Biochemist: A methionine in a loop of our target, a STAS domain-containing protein from Euryarchaeota, has a cluster of nanobody side chains gathered around it.

The target sequence is: MDVEVREQDGAAIVTVEGRIDAASAEGLDEALTGVIGRGTKKVLINLEKAVYMSSSGLRVLLAKFKGLKREEGEMALCAPNADVYKVFTLAGVHEVFPIYMSMDEVFVETSPGRGRTIRFDEAD

The starting nanobody is: QLQLVESGGGLVQAGGSLRLSCTASGSANNMGWFRQGPGKEREFVAVISWFGDITYYVDSVKGRFTISRDNAKNTLYLQMNSLKSEDTAVYYCAASKLNSHRLGYWGKGTRVTVSS

How does the rest of the binder meet this site?

Structural biologist: Every structure and outcome here is a model's prediction, plausible but untested by experiment. Numbering is sequential along each chain, with no antibody scheme. That methionine is target M101. The binder's framework covers target helix residues Y85, K86 and T89, while its CDR3 loop follows the target from H94 to Y100 and reaches its acidic tail.

Biochemist: What does the CDR3 replacement H101L do?

Structural biologist: Predicted affinity decreases sharply. Binder H101 lies against target P98, I99 and Y100, pairs its backbone with that of I99, and hydrogen-bonds to target D121. Leucine has no polar group for that aspartate, which may be why the design cannot be placed reliably.

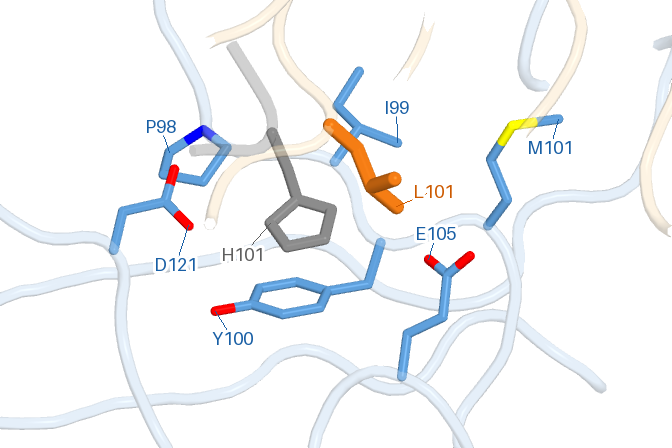
H101L is overlaid on the earlier pose, with the old side chain gray, the new one orange, and target residues including P98, I99, Y100 and D121 blue. Throughout, dashed lines are the polar contacts of just the one model drawn; the text follows the consensus of the predictions, so the two can differ.

Biochemist: And R102H, next door?

Structural biologist: That design is predicted to bind far worse. Binder R102 rests on target E95, V96 and F97, hydrogen-bonds to the E95 backbone and forms a salt bridge with target D124. Histidine, shorter and mostly uncharged, probably cannot do all this, and no dependable pose emerges.

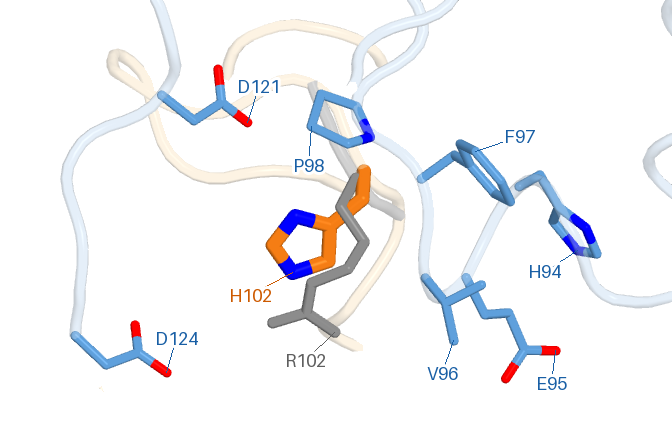
R102H is shown with target E95, V96, F97 and D124.

Biochemist: How about L103N?

Structural biologist: It is predicted to be strongly deleterious. Binder L103 leans on target H94, and their backbones share a hydrogen bond. The new pose is uncertain, but polar asparagine is plausibly a poor substitute for leucine's nonpolar surface. The starting design remains the running best.

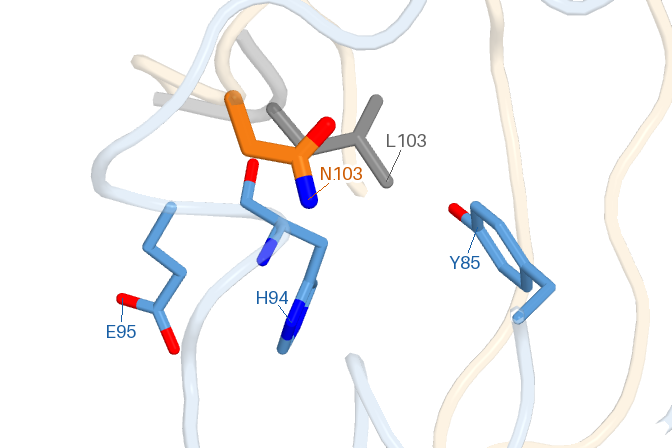
L103N is overlaid on the earlier pose beside target Y85, H94 and E95.

Biochemist: What happens with F51K, in CDR2?

Structural biologist: Predicted affinity increases greatly, and this design becomes the running best. Neither side chain makes a lasting contact with the target, so the contacts don't explain the gain. Lysine generally suits solvent better than phenylalanine does, but that is only a guess at the cause.

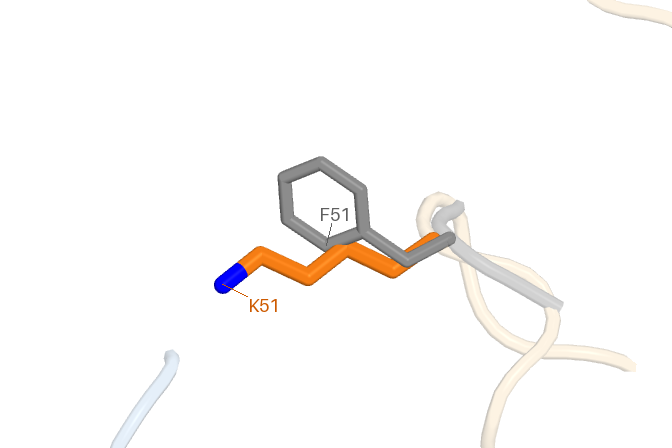
F51K is shown with no target residue near enough to draw.

Biochemist: With F51K carried forward, what does I54S do?

Structural biologist: It is predicted to be neutral, and is not kept. Binder I54, in CDR2, touches target M101 and S102, whereas the smaller serine reaches only M101. Binder D59 loses its salt bridge to target K86, but binder V58 gains contact with that lysine, and binder Y56 trades packing on target N81 for P80. These shifts may offset each other.

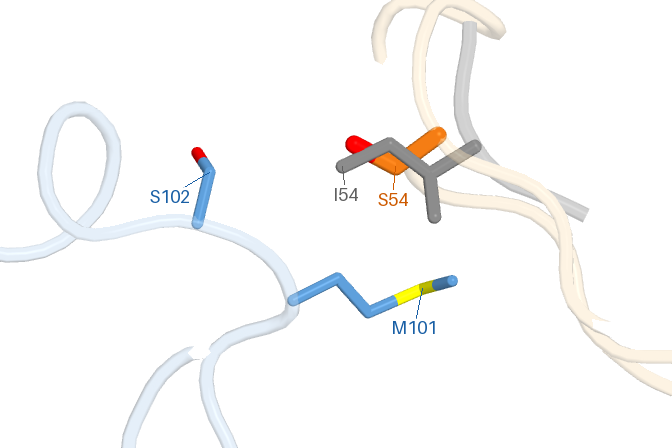
I54S appears beside target M101 and S102.

Biochemist: And L98Y, in CDR3?

Structural biologist: Predicted affinity is about the same, so leucine stays. Neither residue engages the target consistently, which probably leaves the added ring with little to do.

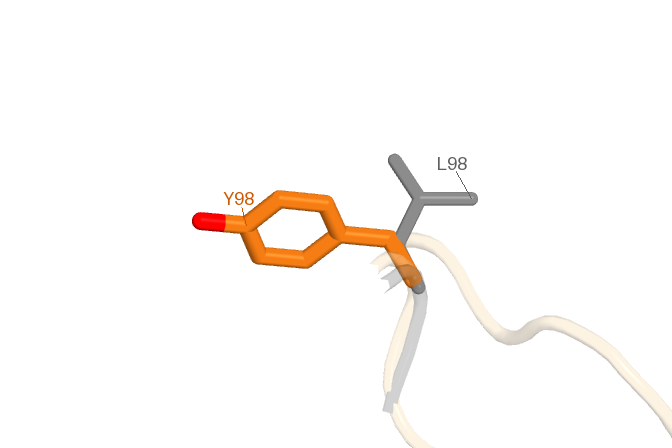
L98Y is shown with no target residue within drawing distance.

Biochemist: What about R102S?

Structural biologist: The modelled interface deteriorates. Serine merely grazes the target, giving up arginine's packing, its hydrogen bond to target E95 and its salt bridge to target D124. It seems too short for this position.

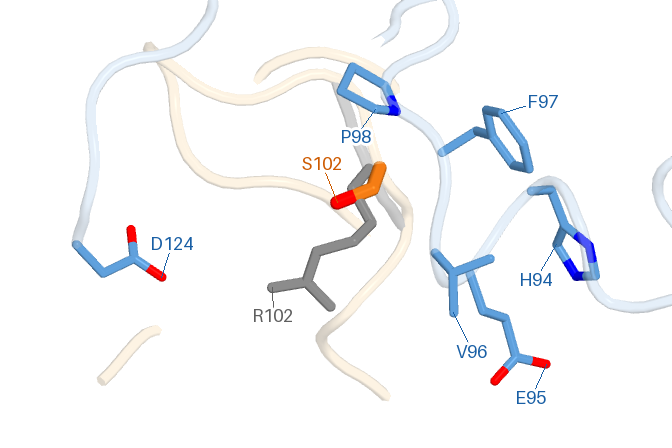
R102S is shown with target H94 through P98 and D124.

Biochemist: Does S100N change anything?

Structural biologist: The design is predicted to bind about as well as the running best, which stands. Binder S100 hydrogen-bonds to target D121, while asparagine simply rests against it. That bond appears dispensable, or else the new packing compensates.

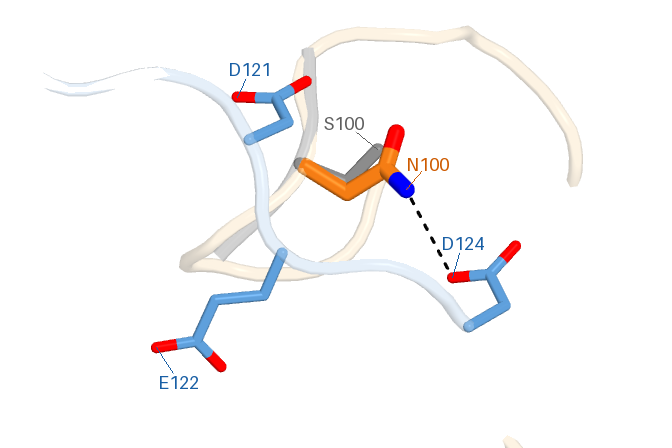
S100N appears with target D121, E122 and D124.

Biochemist: How does R102H fare now that F51K is present?

Structural biologist: It is predicted to diminish binding here too. Histidine touches target E95 and V96 but loses F97, the E95 hydrogen bond and the D124 salt bridge, consistent with its lesser reach and charge. Target D121 also loses its bond to binder S100, though binder H101 now packs against it.

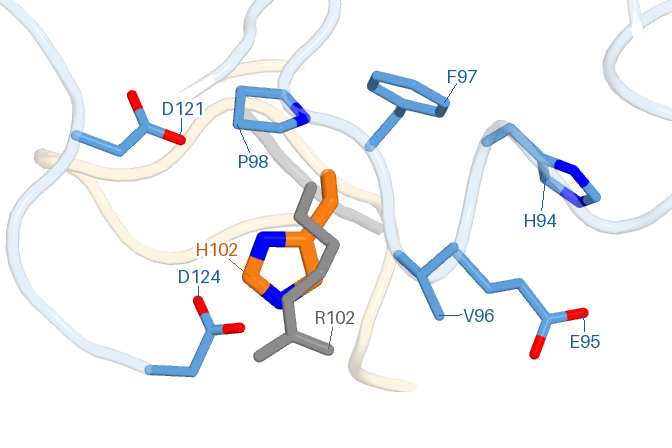
R102H is drawn among target E95, V96, F97, D121 and D124.

Biochemist: Back in CDR2, what of I54M?

Structural biologist: Predicted affinity decreases. Methionine keeps contact with target M101 but not S102, and binder D59 loses its bridge to target K86, while binder Y56 gains packing on target P80. Serine tolerates those same losses, so they cannot be the whole explanation. A long, flexible side chain may be harder to accommodate.

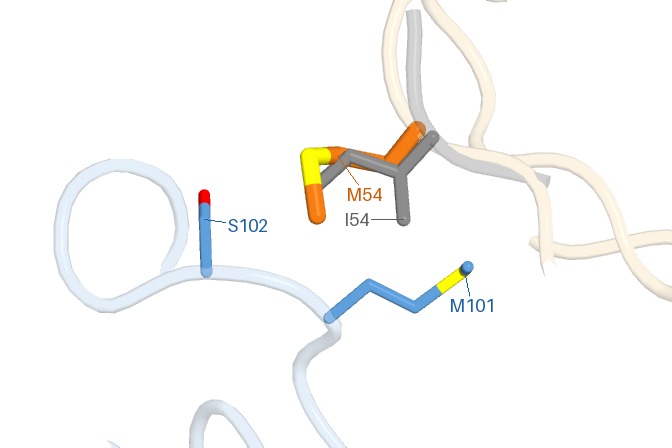
I54M is shown next to target M101 and S102.

Biochemist: What does R102W give?

Structural biologist: The modelled interface deteriorates badly. Tryptophan preserves the hydrogen bond to target E95 and contact with E95 and V96, but loses target F97 and D124. The backbone bond between binder L103 and target H94 also goes, suggesting that the bulky ring displaces the loop.

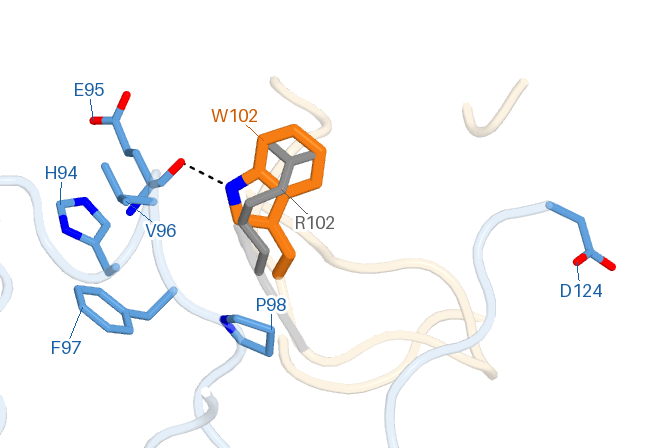
R102W appears with target H94, E95, V96, F97 and D124.

Biochemist: And L103Y?

Structural biologist: This design is predicted to bind much worse. Tyrosine retains both the backbone bond and the packing with target H94, so the contacts leave the drop unexplained. Taken with L103N, it suggests that leucine's size and nonpolar character both matter.

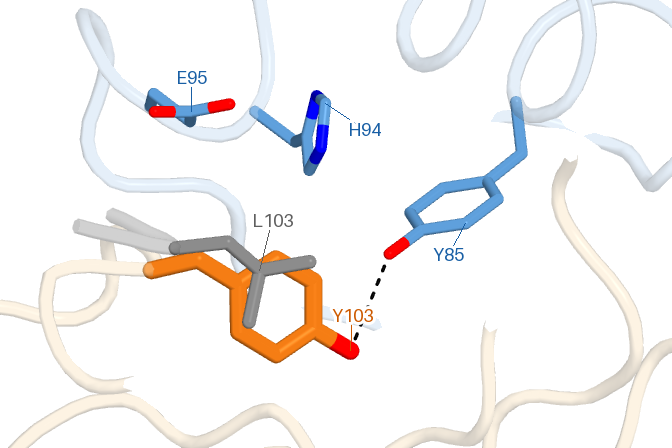
L103Y is shown beside target Y85, H94 and E95.

Biochemist: How does H101I compare with the running best?

Structural biologist: Predicted affinity decreases steeply. Isoleucine still lies against target P98, I99 and Y100, but the hydrogen bonds to target I99 and D121 vanish. Its side chain cannot hydrogen-bond, and branching close to the main chain may disturb the backbone pairing.

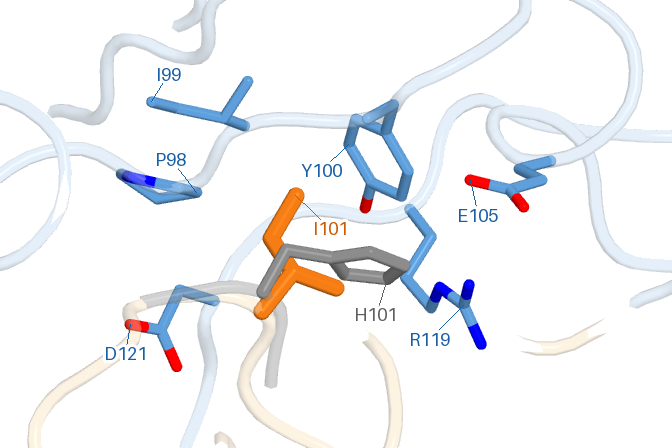
H101I is drawn with target P98, I99, Y100 and D121.

Biochemist: What is the prediction for R102Y?

Structural biologist: The replacement is predicted to be highly deleterious. Of arginine's contacts, only packing on target E95 survives, and binder I54 loses touch with target S102. A rigid ring probably cannot follow the path of the flexible arginine.

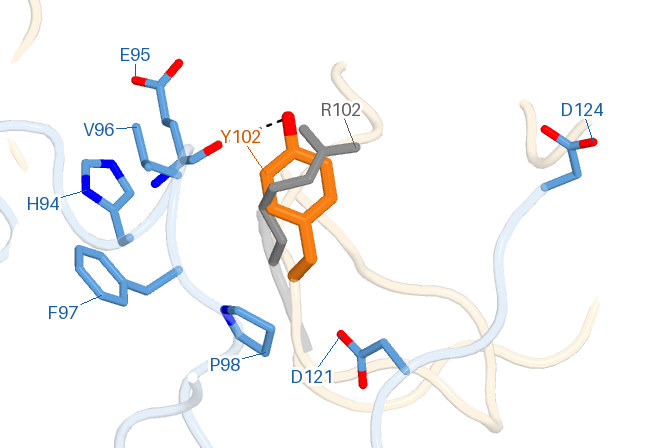
R102Y is shown among target E95, V96, F97 and D124.

Biochemist: Over in CDR1, what does N30L do?

Structural biologist: It is predicted to diminish binding greatly. Binder N30 hydrogen-bonds to the backbone of target I99 and touches target M101. Leucine, similar in size but nonpolar, keeps only the M101 contact. Binder V47 and S49 also come away from that methionine, and binder I54 from target S102, so the asparagine may position this whole patch.

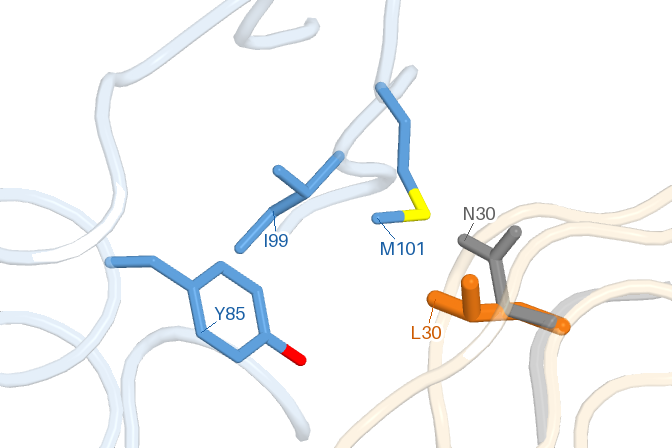
N30L appears with target Y85, I99 and M101.

Biochemist: And H101R?

Structural biologist: The design is predicted to bind worse. Arginine keeps histidine's packing and backbone bonds, and adds a salt bridge to target E105. However, its side chain only rests against target D121, without hydrogen-bonding to it. The new charge pair apparently doesn't make up for histidine's fit.

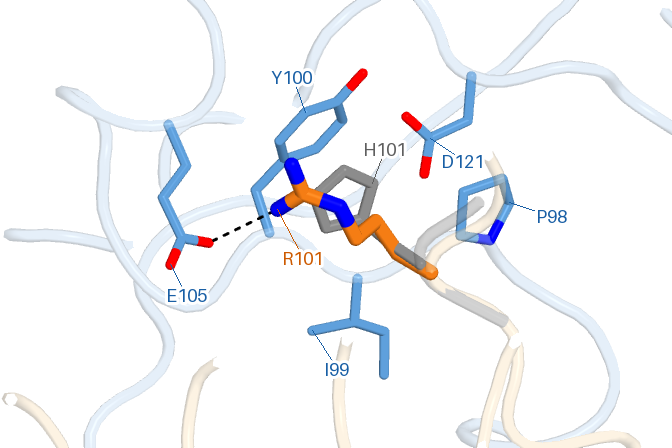
H101R is shown with target P98, I99, Y100, E105 and D121.

Biochemist: What about H101F?

Structural biologist: There is a large decrease in predicted affinity, and no trustworthy pose. Phenylalanine is aromatic but lacks the ring nitrogens that let histidine bond to target D121, so a flat ring alone seems insufficient.

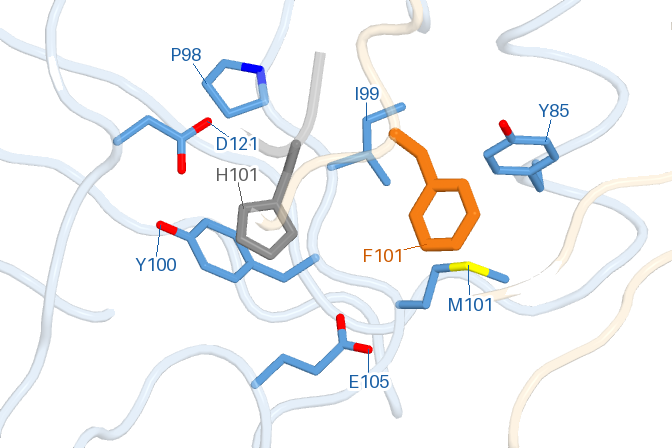
H101F is overlaid on the earlier pose near target P98, I99, Y100 and D121.

Biochemist: How does R102M do?

Structural biologist: It is predicted to be deleterious. Methionine reproduces the packing on target E95, V96 and F97, but makes neither the hydrogen bond nor the salt bridge. That suggests arginine's charged tip contributes something beyond its long stem.

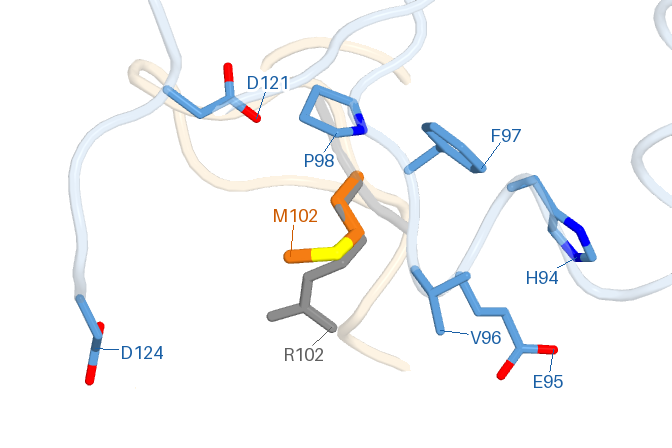
R102M is drawn beside target E95, V96, F97 and D124.

Biochemist: And S49N, in CDR2?

Structural biologist: The modelled interface improves, and the replacement is kept. Binder S49 touches target M101. Asparagine preserves that contact and adds a hydrogen bond to target E105, probably because its longer side chain brings an amide within reach of the carboxylate.

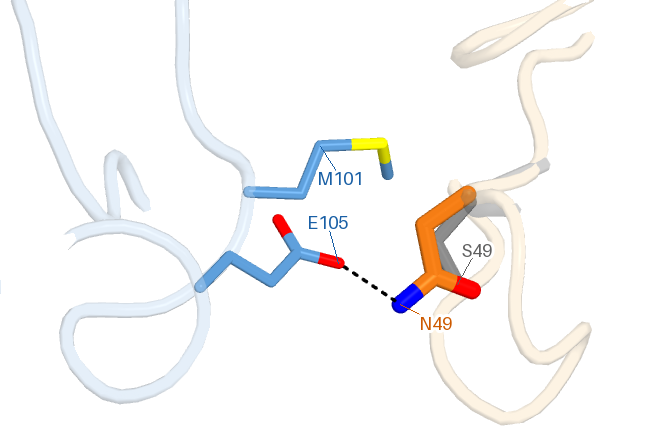
S49N is shown with target M101 and E105.

Biochemist: Which design is best overall?

Structural biologist: S49N/F51K, which is predicted to bind far better than the start and has a confidently modelled interface.

Its sequence is: QLQLVESGGGLVQAGGSLRLSCTASGSANNMGWFRQGPGKEREFVAVINWKGDITYYVDSVKGRFTISRDNAKNTLYLQMNSLKSEDTAVYYCAASKLNSHRLGYWGKGTRVTVSS

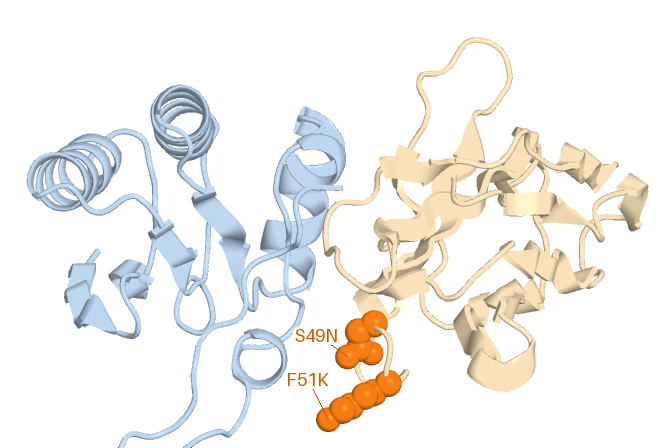
The whole final complex shows the target in pale blue and the binder in pale orange, with the S49N/F51K side chains as orange spheres.

Biochemist: So what does this target want from a binder?

Structural biologist: The predictions favor a CDR3 that combines close packing with hydrogen bonds to the target's backbone. Binder H101 supplies a compact polar ring beside target I99 and D121, and binder L103 a medium-sized nonpolar group against target H94. Binder R102 supplies length and a hydrogen-bonding tip along target E95 to F97. Its salt bridge may be less essential, since binder K97 pairs with target D124 in the final model.

Around target M101, the predictions favor asparagines at binder positions 30 and 49, bonding to target I99 and E105 respectively, and isoleucine or serine over methionine at 54. They also prefer lysine to phenylalanine at 51, outside the steady contacts. Binder F34, F44, V47 and Y56 cover the helical patch, with binder R42 and D59 pairing with target E95 and K86, though no replacement tests these.

Binder positions 98 and 100 show some tolerance. What the predictions discourage is trading the polar groups of binder N30 or H101 for nonpolar ones, shortening R102, making L103 polar, or putting large rings at 102 or 103.